# Nanobody substitutions against an RNA 2',3'-cyclic phosphodiesterase

The target, RNA 2',3'-cyclic phosphodiesterase from an Actinomycetes bacterium: MGGDIARLFVALALPAAVKEELARAIEVLGSRVAGARWVPKENLHLTLAFLGRVEDDRVADVSGAVAAAVEGHVEFTVRLGSLGAFPSAKRARVVWLGLDDPTRGLAGVADSVGEAREKLGFPREARAFTPHLTLARVKTPAPVSLDATVRPIAFPVQRIGLFESRLGRPHAVYNELATFPFRRGS

The starting nanobody, numbered sequentially along its chain: DVQLQESGGGSVQAGGSLTLSCTASGLNFDFYDHGWYRQAPGKERELIATILDDGDTNYKDSVQGRFIITRDNTGDNTKSTVTLQMNRLKPEDTAVYYCNTLSFPNLRDTWGQGTRVTVSS

This is the structural model for those sequences.
Amino acid sequence: MGGDIARLFVALALPAAVKEELARAIEVLGSRVAGARWVPKENLHLTLAFLGRVEDDRVADVSGAVAAAVEGHVEFTVRLGSLGAFPSAKRARVVWLGLDDPTRGLAGVADSVGEAREKLGFPREARAFTPHLTLARVKTPAPVSLDATVRPIAFPVQRIGLFESRLGRPHAVYNELATFPFRRGS
Amino acid sequence: DVQLQESGGGSVQAGGSLTLSCTASGLNFDFYDHGWYRQAPGKERELIATILDDGDTNYKDSVQGRFIITRDNTGDNTKSTVTLQMNRLKPEDTAVYYCNTLSFPNLRDTWGQGTRVTVSS
Repeated sequence: MGGDIARLFVALALPAAVKEELARAIEVLGSRVAGARWVPKENLHLTLAFLGRVEDDRVADVSGAVAAAVEGHVEFTVRLGSLGAFPSAKRARVVWLGLDDPTRGLAGVADSVGEAREKLGFPREARAFTPHLTLARVKTPAPVSLDATVRPIAFPVQRIGLFESRLGRPHAVYNELATFPFRRGS
Repeated sequence: DVQLQESGGGSVQAGGSLTLSCTASGLNFDFYDHGWYRQAPGKERELIATILDDGDTNYKDSVQGRFIITRDNTGDNTKSTVTLQMNRLKPEDTAVYYCNTLSFPNLRDTWGQGTRVTVSS
């Protein structure tokens, strides 16, 4: 009865050039905030949906539903946006980077994956989708300067992945279990 | 909609203990950071304990060493709970206690009714 359980999420992996720019920004920001847990370069991603705990024997069904959900989606381009902090720069607990998505392609994919989540019986997400890249968590709320420059790199969104999160120290380890390509544009 | 349900409050003498529980529907509980807050009469709601999605914890100085936040992540997504074990309670711990997620960026604040804790001398 207590079989193996995976912690799954659906996400966009980032191109190497984007990860390098984010790592540079993290290095600049990191000199300004003691006590932050910065996301390692290899873990930088854009989350589309959390699935949570999934029994191993359901992983194939989840993968099939995600594949079906993205069928018909076409590649699009997004751009790195502005830095932000939650709940505020004065009392930051999360530091993040926004994304500009003029075609609303990320929102469309998130909607499709969200429908698949509901059909699979996962809890409904209450929040609206807002694309963002988490850069750091801060255990004790602290002020942060958001003055760092992040180059507004544009990059293609060509696929998404199903990821497993394994808890560990100093950081979680993410394993990509499956990849779901979009159709090419004209 | 997110539905947060706090329970476990009550009246206790100073030095006593209580365990508060938080359950949520409409959230993927495993992937969020969670916090316990409290609001004493006439005061603003304050964050007193935090547990991150990886289990790391943080406490406000006034409760450090007395309160323990834990997460039970056994079973499927709908059975996760977050608890606050409160030990060596003091009259100044009297408040309504709330749980919430520390989600970002567009999560609208959703607060339950809370659970009242009264600590008498």

All structures and binding changes here are computed predictions, not measurements.

## 1. Asp54→Lys

Asp54, in the nanobody's CDR2, forms a salt bridge with target Arg37. Does Asp54→Lys reduce predicted binding?

Result: Yes, it reduces it. The variant cannot be placed on the target with confidence, so its contacts are unknown. The likely cause is that a positive lysine gives up the salt bridge and repels the arginine. The starting design remains the current lead.

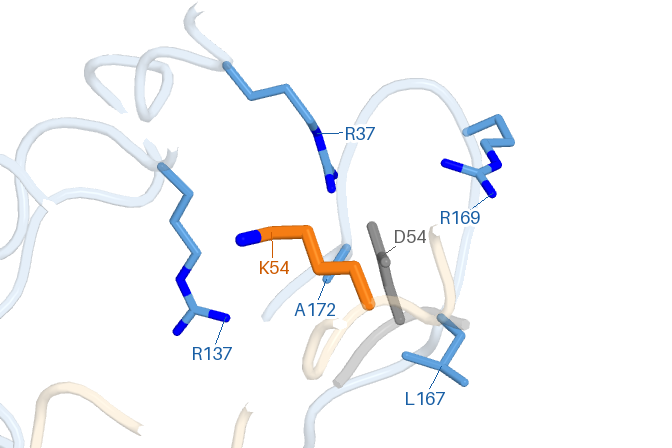
Asp54→Lys, overlaid on the earlier pose near target Arg37, Arg137 and Leu167, with the old side chain gray, the new one orange and target residues blue. Dashes in these pictures mark polar contacts in a single prediction; the text follows the consensus of the predictions, so the two can differ.

## 2. Asn28→Gln, Phe31→Trp and Phe104→Gln

In CDR1, Asn28 rests on target Phe50 and hydrogen-bonds to its backbone, while Phe31 lies against target Arg7, Leu8, Phe9, Phe50 and Gly52. Phe104, in CDR3, contacts target Phe86, Trp96 and His132. What does substituting all three do to predicted affinity?

Result: It leaves it about unchanged. Gln28 shifts to target Leu51 and Pro123, Trp31 keeps the old contacts and adds Ser165, and Gln104 only grazes the target. The site at position 31 seems to have room for a larger ring, though gains and losses could be cancelling. None of the three is kept.

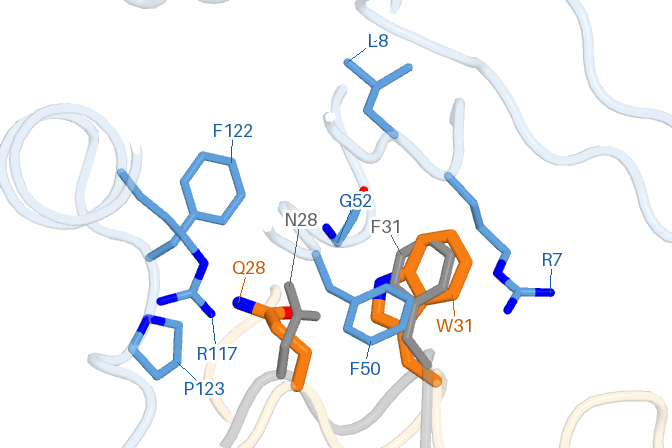
Phe31→Trp and Asn28→Gln near target Arg7, Leu8, Phe50, Gly52 and Pro123.

## 3. Asn106→Gly

Asn106, in CDR3, just brushes target Ala128 and Thr130. How does Asn106→Gly change modelled binding?

Result: It leaves binding much as it is. Glycine skims the same loop, including target Arg127, which suggests that the asparagine side chain contributes little in this pose. The current lead stays.

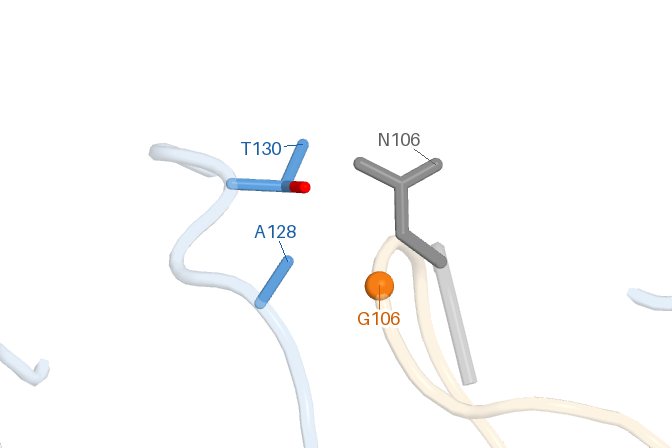
Asn106→Gly beside target Ala128 and Thr130.

## 4. Pro105→Leu

Pro105, in CDR3, sits against Thr130 in a target loop. What is the predicted binding verdict on Pro105→Leu?

Result: Strongly favorable, with much tighter binding predicted. Leu105 reaches target Thr47 and Phe50, both in strands. Elsewhere, the nanobody's Tyr37 gains a hydrogen bond to target Arg93 and its Asp53 a salt bridge to Arg7, while its Tyr32 loses contact with Phe50 and Glu125.

Replacing proline probably frees the backbone while supplying a longer hydrophobic side chain to cover the Phe50 ring. This variant becomes the current lead.

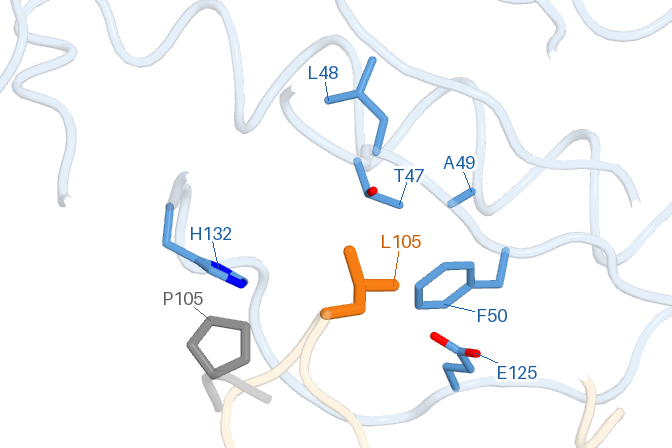
Pro105→Leu, with the old binder overlaid on the new pose, near target Thr47, Phe50, Glu125 and His132.

## 5. Gly26→Ala, Asp54→Glu and Leu102→His

Gly26, in CDR1, lightly touches target Pro123. Asp54 pairs with target Arg37, and Leu102, in CDR3, lies against target Phe86 and Arg93. Do these three substitutions reduce predicted binding?

Result: Yes, they reduce it. Ala26 and His102 keep the old contacts, and Glu54 bridges to both Arg37 and Arg137 while touching Leu167. However, the nanobody's Asp53 loses its salt bridge to Arg137, and its Asp56 loses one to Lys139. The longer acid may disturb its neighbors' pairings, but no single substitution can be blamed. All three are dropped.

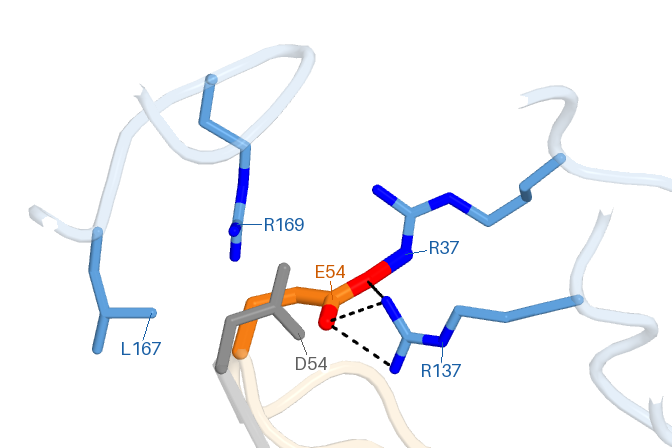
Asp54→Glu among target Arg37, Arg137, Leu167 and Arg169.

## 6. Asp109→Glu

Asp109, in CDR3, leans on target Phe86. What does Asp109→Glu do to predicted affinity?

Result: It leaves it essentially unchanged. Glu109 touches Phe86 and Pro87 but forms no salt bridge, and an acid presumably gains little from extra nonpolar contact. The current lead keeps Asp109.

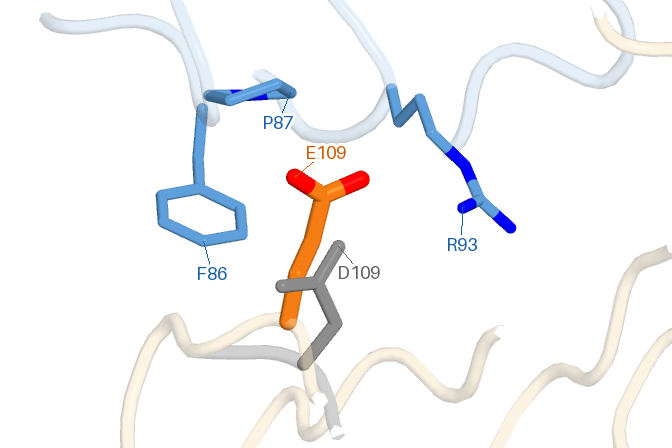
Asp109→Glu near target Phe86, Pro87 and Arg93.

## 7. Leu102→Trp, Arg108→Ser and Asp109→Gln

Within CDR3, Leu102 contacts target Phe86 and Arg93, Arg108 lies against the similarly charged target Arg127, and Asp109 touches Phe86. How do these substitutions change modelled binding?

Result: They leave it about as it is. Ser108 hydrogen-bonds to Arg127 and Gln109 stays on Phe86, while Trp102 keeps only Arg93. Relief of charge repulsion may be offset by lost packing, since the nanobody's Phe104 also leaves target Val94. The variant is not carried forward.

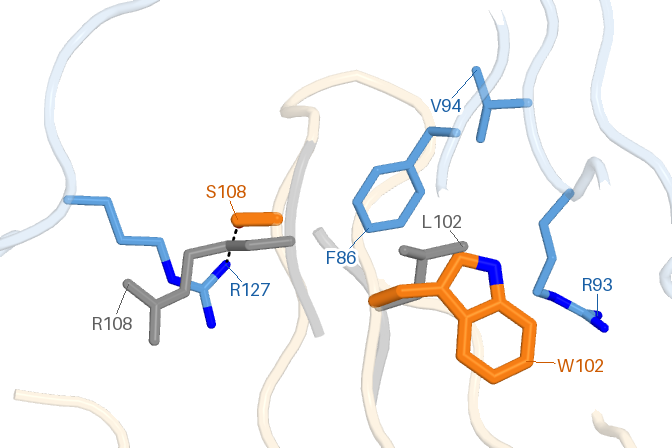
Arg108→Ser and Leu102→Trp near target Phe86, Arg93, Val94 and Arg127.

## 8. Leu102→Tyr, Leu105→Tyr and Arg108→Lys

In the same loop, Leu102 meets target Phe86 and Arg93, Leu105 covers target Thr47 and Phe50, and Arg108 adjoins target Arg127. What is the verdict on this trio?

Result: Unfavorable, with weaker binding predicted. Tyr102 hydrogen-bonds to Arg93 but leaves Phe86, which Lys108 only grazes. Tyr105 keeps the old contacts and adds a hydrogen bond to Glu125 and, through its backbone, one to His132.

The added hydrogen bonds do not translate into a gain. A bulky polar ring may suit position 105 less well than leucine, but that substitution is not isolated. The current lead stays.

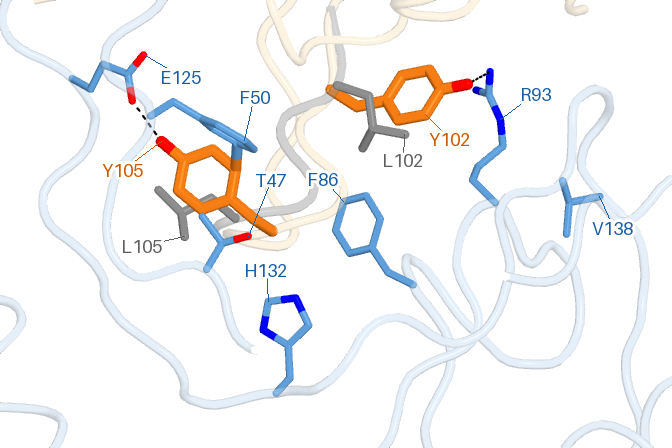
Leu105→Tyr and Leu102→Tyr near target Thr47, Phe50, Arg93, Glu125 and His132.

## 9. Asp53→Glu

Asp53, in CDR2, forms salt bridges with target Arg7 and Arg137. Does Asp53→Glu reduce predicted binding?

Result: No, binding holds. Glu53 keeps both bridges, probably because the flexible arginines can accommodate either length of acid. With nothing gained, Asp53 stays.

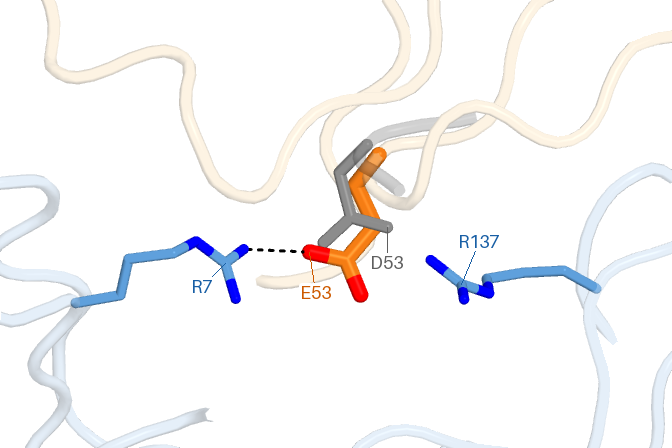
Asp53→Glu with target Arg7 and Arg137.

## 10. Gly26→Ile

Gly26, in CDR1, makes only glancing contact with target Pro123. What does Gly26→Ile do to predicted affinity?

Result: It leaves it about the same. Ile26 finds no consistent partner, so the position appears to lie outside the main interface. The nanobody's Asn28 and Leu105 pick up target Phe50 and Phe129, respectively, without clear benefit. Gly26 is retained.

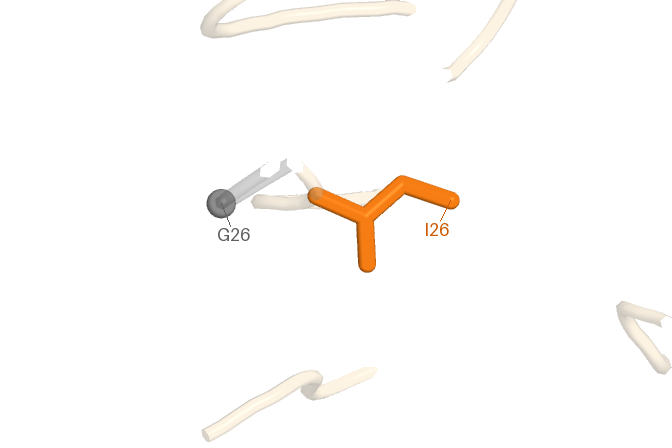
Gly26→Ile, with no target residue near enough to be drawn.

## 11. Phe104→Leu

In the current lead, CDR3's Phe104 has different neighbors than at the start. It lies against target Phe50, Val94 and Arg137, and its backbone hydrogen-bonds to His132. How does Phe104→Leu change modelled binding?

Result: It boosts it. Leu104 keeps Phe50, Arg137 and the backbone hydrogen bond, and no contact is added, so the contacts alone do not explain the gain. A smaller, still hydrophobic side chain may simply fit more easily. This variant becomes the current lead.

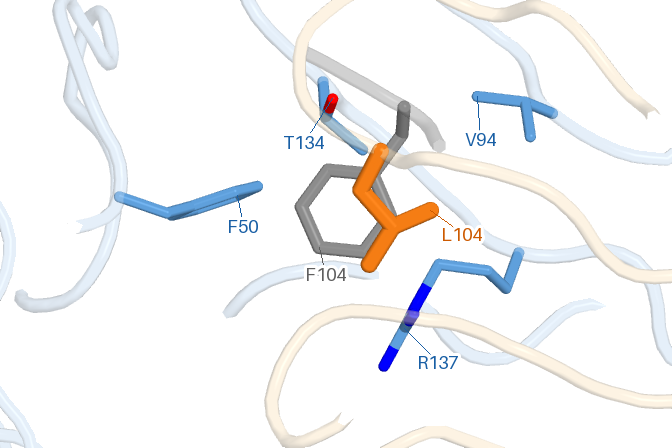
Phe104→Leu among target Phe50, Val94, Thr134 and Arg137.

## 12. Asn58→Ala, Asn100→Ser and Asp109→Glu

Asn58, in CDR2, touches target Lys139 and hydrogen-bonds to Thr140. In CDR3, Asn100 hydrogen-bonds to target Arg93, and Asp109 rests on Phe86. What is the verdict on this combination?

Result: Favorable, with stronger binding predicted. Ala58 keeps only Lys139 and Ser100 makes no lasting contact, but Glu109 now forms a salt bridge with Arg93. CDR1 also gains contacts with target Glu125 and Gly52.

Asp109→Glu alone made no difference in variant 6, on an earlier lead. Shortening residue 100 may free Arg93 to pair with the acid, though the credit cannot be divided. All three substitutions enter the current lead.

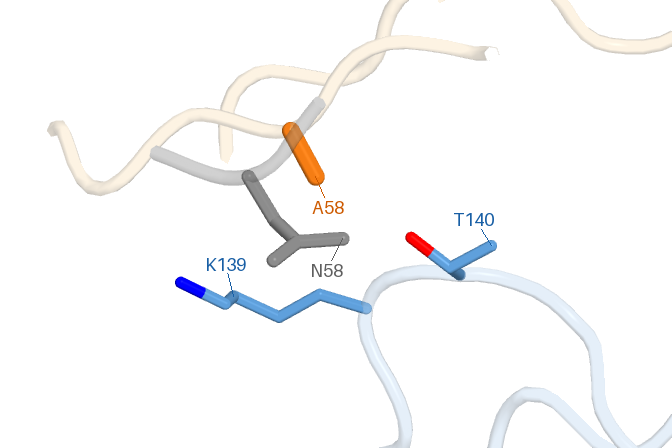
Asn58→Ala beside target Lys139 and Thr140.

## 13. Glu109→Trp

Glu109, in CDR3, now pairs with target Arg93. Does Glu109→Trp reduce predicted binding?

Result: Yes, it reduces it. Trp109 settles against Phe86 and the salt bridge is gone, while the nanobody's Tyr32 and Ser103 lose their contacts with target Glu125. Aromatic packing apparently cannot make up for these losses. Glutamine was tolerated here in variant 7, but that lead had no such bridge to lose. Glu109 stays.

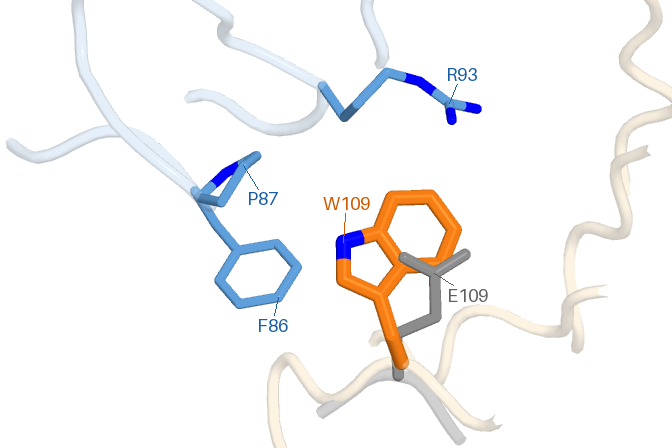
Glu109→Trp near target Phe86, Pro87 and Arg93.

## 14. Leu52→Phe

Leu52, in CDR2, lies along target Lys139. What does Leu52→Phe do to predicted affinity?

Result: It leaves it roughly unchanged. Phe52 also reaches target Arg37 and Arg137, while the nanobody's Asp56 loses its packing against Lys139. A broader ring seems to offer little on this charged surface, and Leu52 is retained.

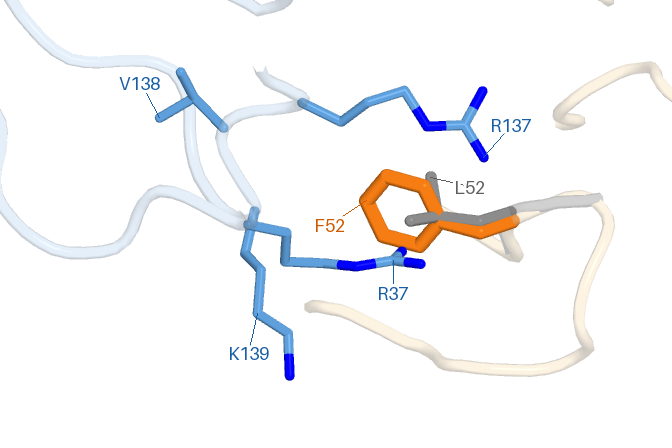
Leu52→Phe near target Arg37, Arg137, Val138 and Lys139.

## 15. Asp56→Glu

Asp56, in CDR2, forms salt bridges with target Arg37 and Lys139 and also rests against the lysine. How does Asp56→Glu change modelled binding?

Result: It leaves binding as it is. Glu56 reproduces these contacts, suggesting that the exact length of the acid matters little here. The current lead keeps Asp56.

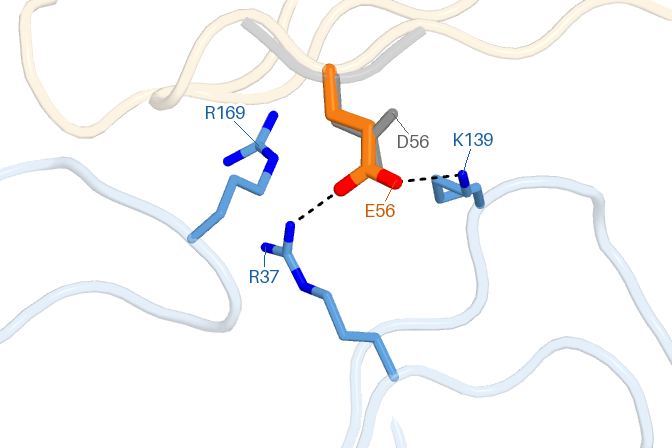
Asp56→Glu near target Arg37, Lys139 and Arg169.

## 16. Glu109→Asp

Glu109, in CDR3, holds its salt bridge with target Arg93. What is the verdict on Glu109→Asp?

Result: Indifferent, with no real change in predicted binding. Asp109 keeps the bridge and touches Phe86. Either acid therefore seems to serve, which suggests that the gain in variant 12 owes more to the changes at positions 58 and 100 than to lengthening this side chain. Glu109 stays.

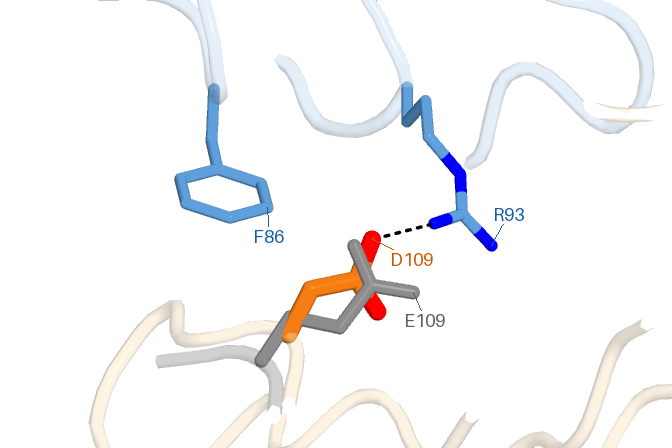
Glu109→Asp beside target Phe86 and Arg93.

## Which design comes out best?

Variant 12 is the best overall, carrying Asn58→Ala, Asn100→Ser, Phe104→Leu, Pro105→Leu and Asp109→Glu. Its interface is modelled with confidence, and it is predicted to bind far better than the starting design.

Its sequence: DVQLQESGGGSVQAGGSLTLSCTASGLNFDFYDHGWYRQAPGKERELIATILDDGDTAYKDSVQGRFIITRDNTGDNTKSTVTLQMNRLKPEDTAVYYCSTLSLLNLRETWGQGTRVTVSS

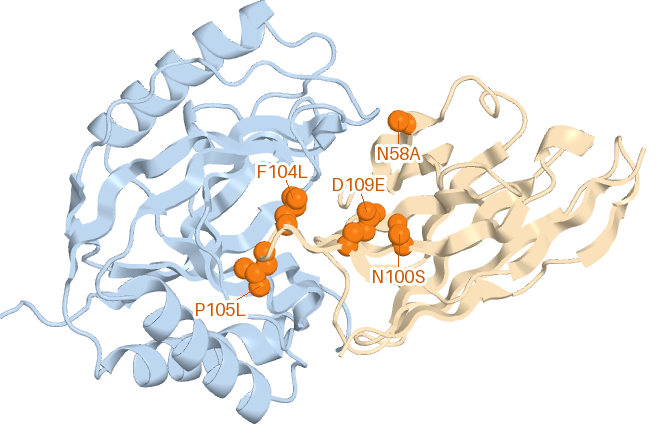
The final complex, with the target pale blue, the nanobody pale orange and the side chains that differ from the start as orange spheres.

## What does this target want from a binder?

The predictions favor hydrophobic side chains of moderate size in CDR3. Leu105 brings the largest gain and, in the final model, covers target residues Thr47 to Phe50. Leu104 improves on phenylalanine and sits against target Val94 and Arg137. Leu107, never substituted, occupies the patch formed by target Phe86, Val94, Trp96 and His132. In CDR1, an aromatic residue at position 31 spans target Arg7 to Phe9, Phe50 and Gly52.

They also favor acids facing the target's many basic residues. The nanobody's Asp30 pairs with Arg7 and Arg53, Asp33 with Arg137, Asp53 with Arg7 and Arg137, Asp54 with Arg37, Asp56 with Arg37 and Lys139, and Glu109 with Arg93. Either acid serves at positions 53, 56 and 109, whereas aspartate is the safer choice at 54. Small residues at 58 and 100 are favored in combination.

The predictions argue against a positive charge at position 54, proline at 105, and trading the salt bridge at 109 for a bulky ring. Extra bulk at 26 or 52 brings no predicted gain, and additional hydrogen bonds do not by themselves make a better design.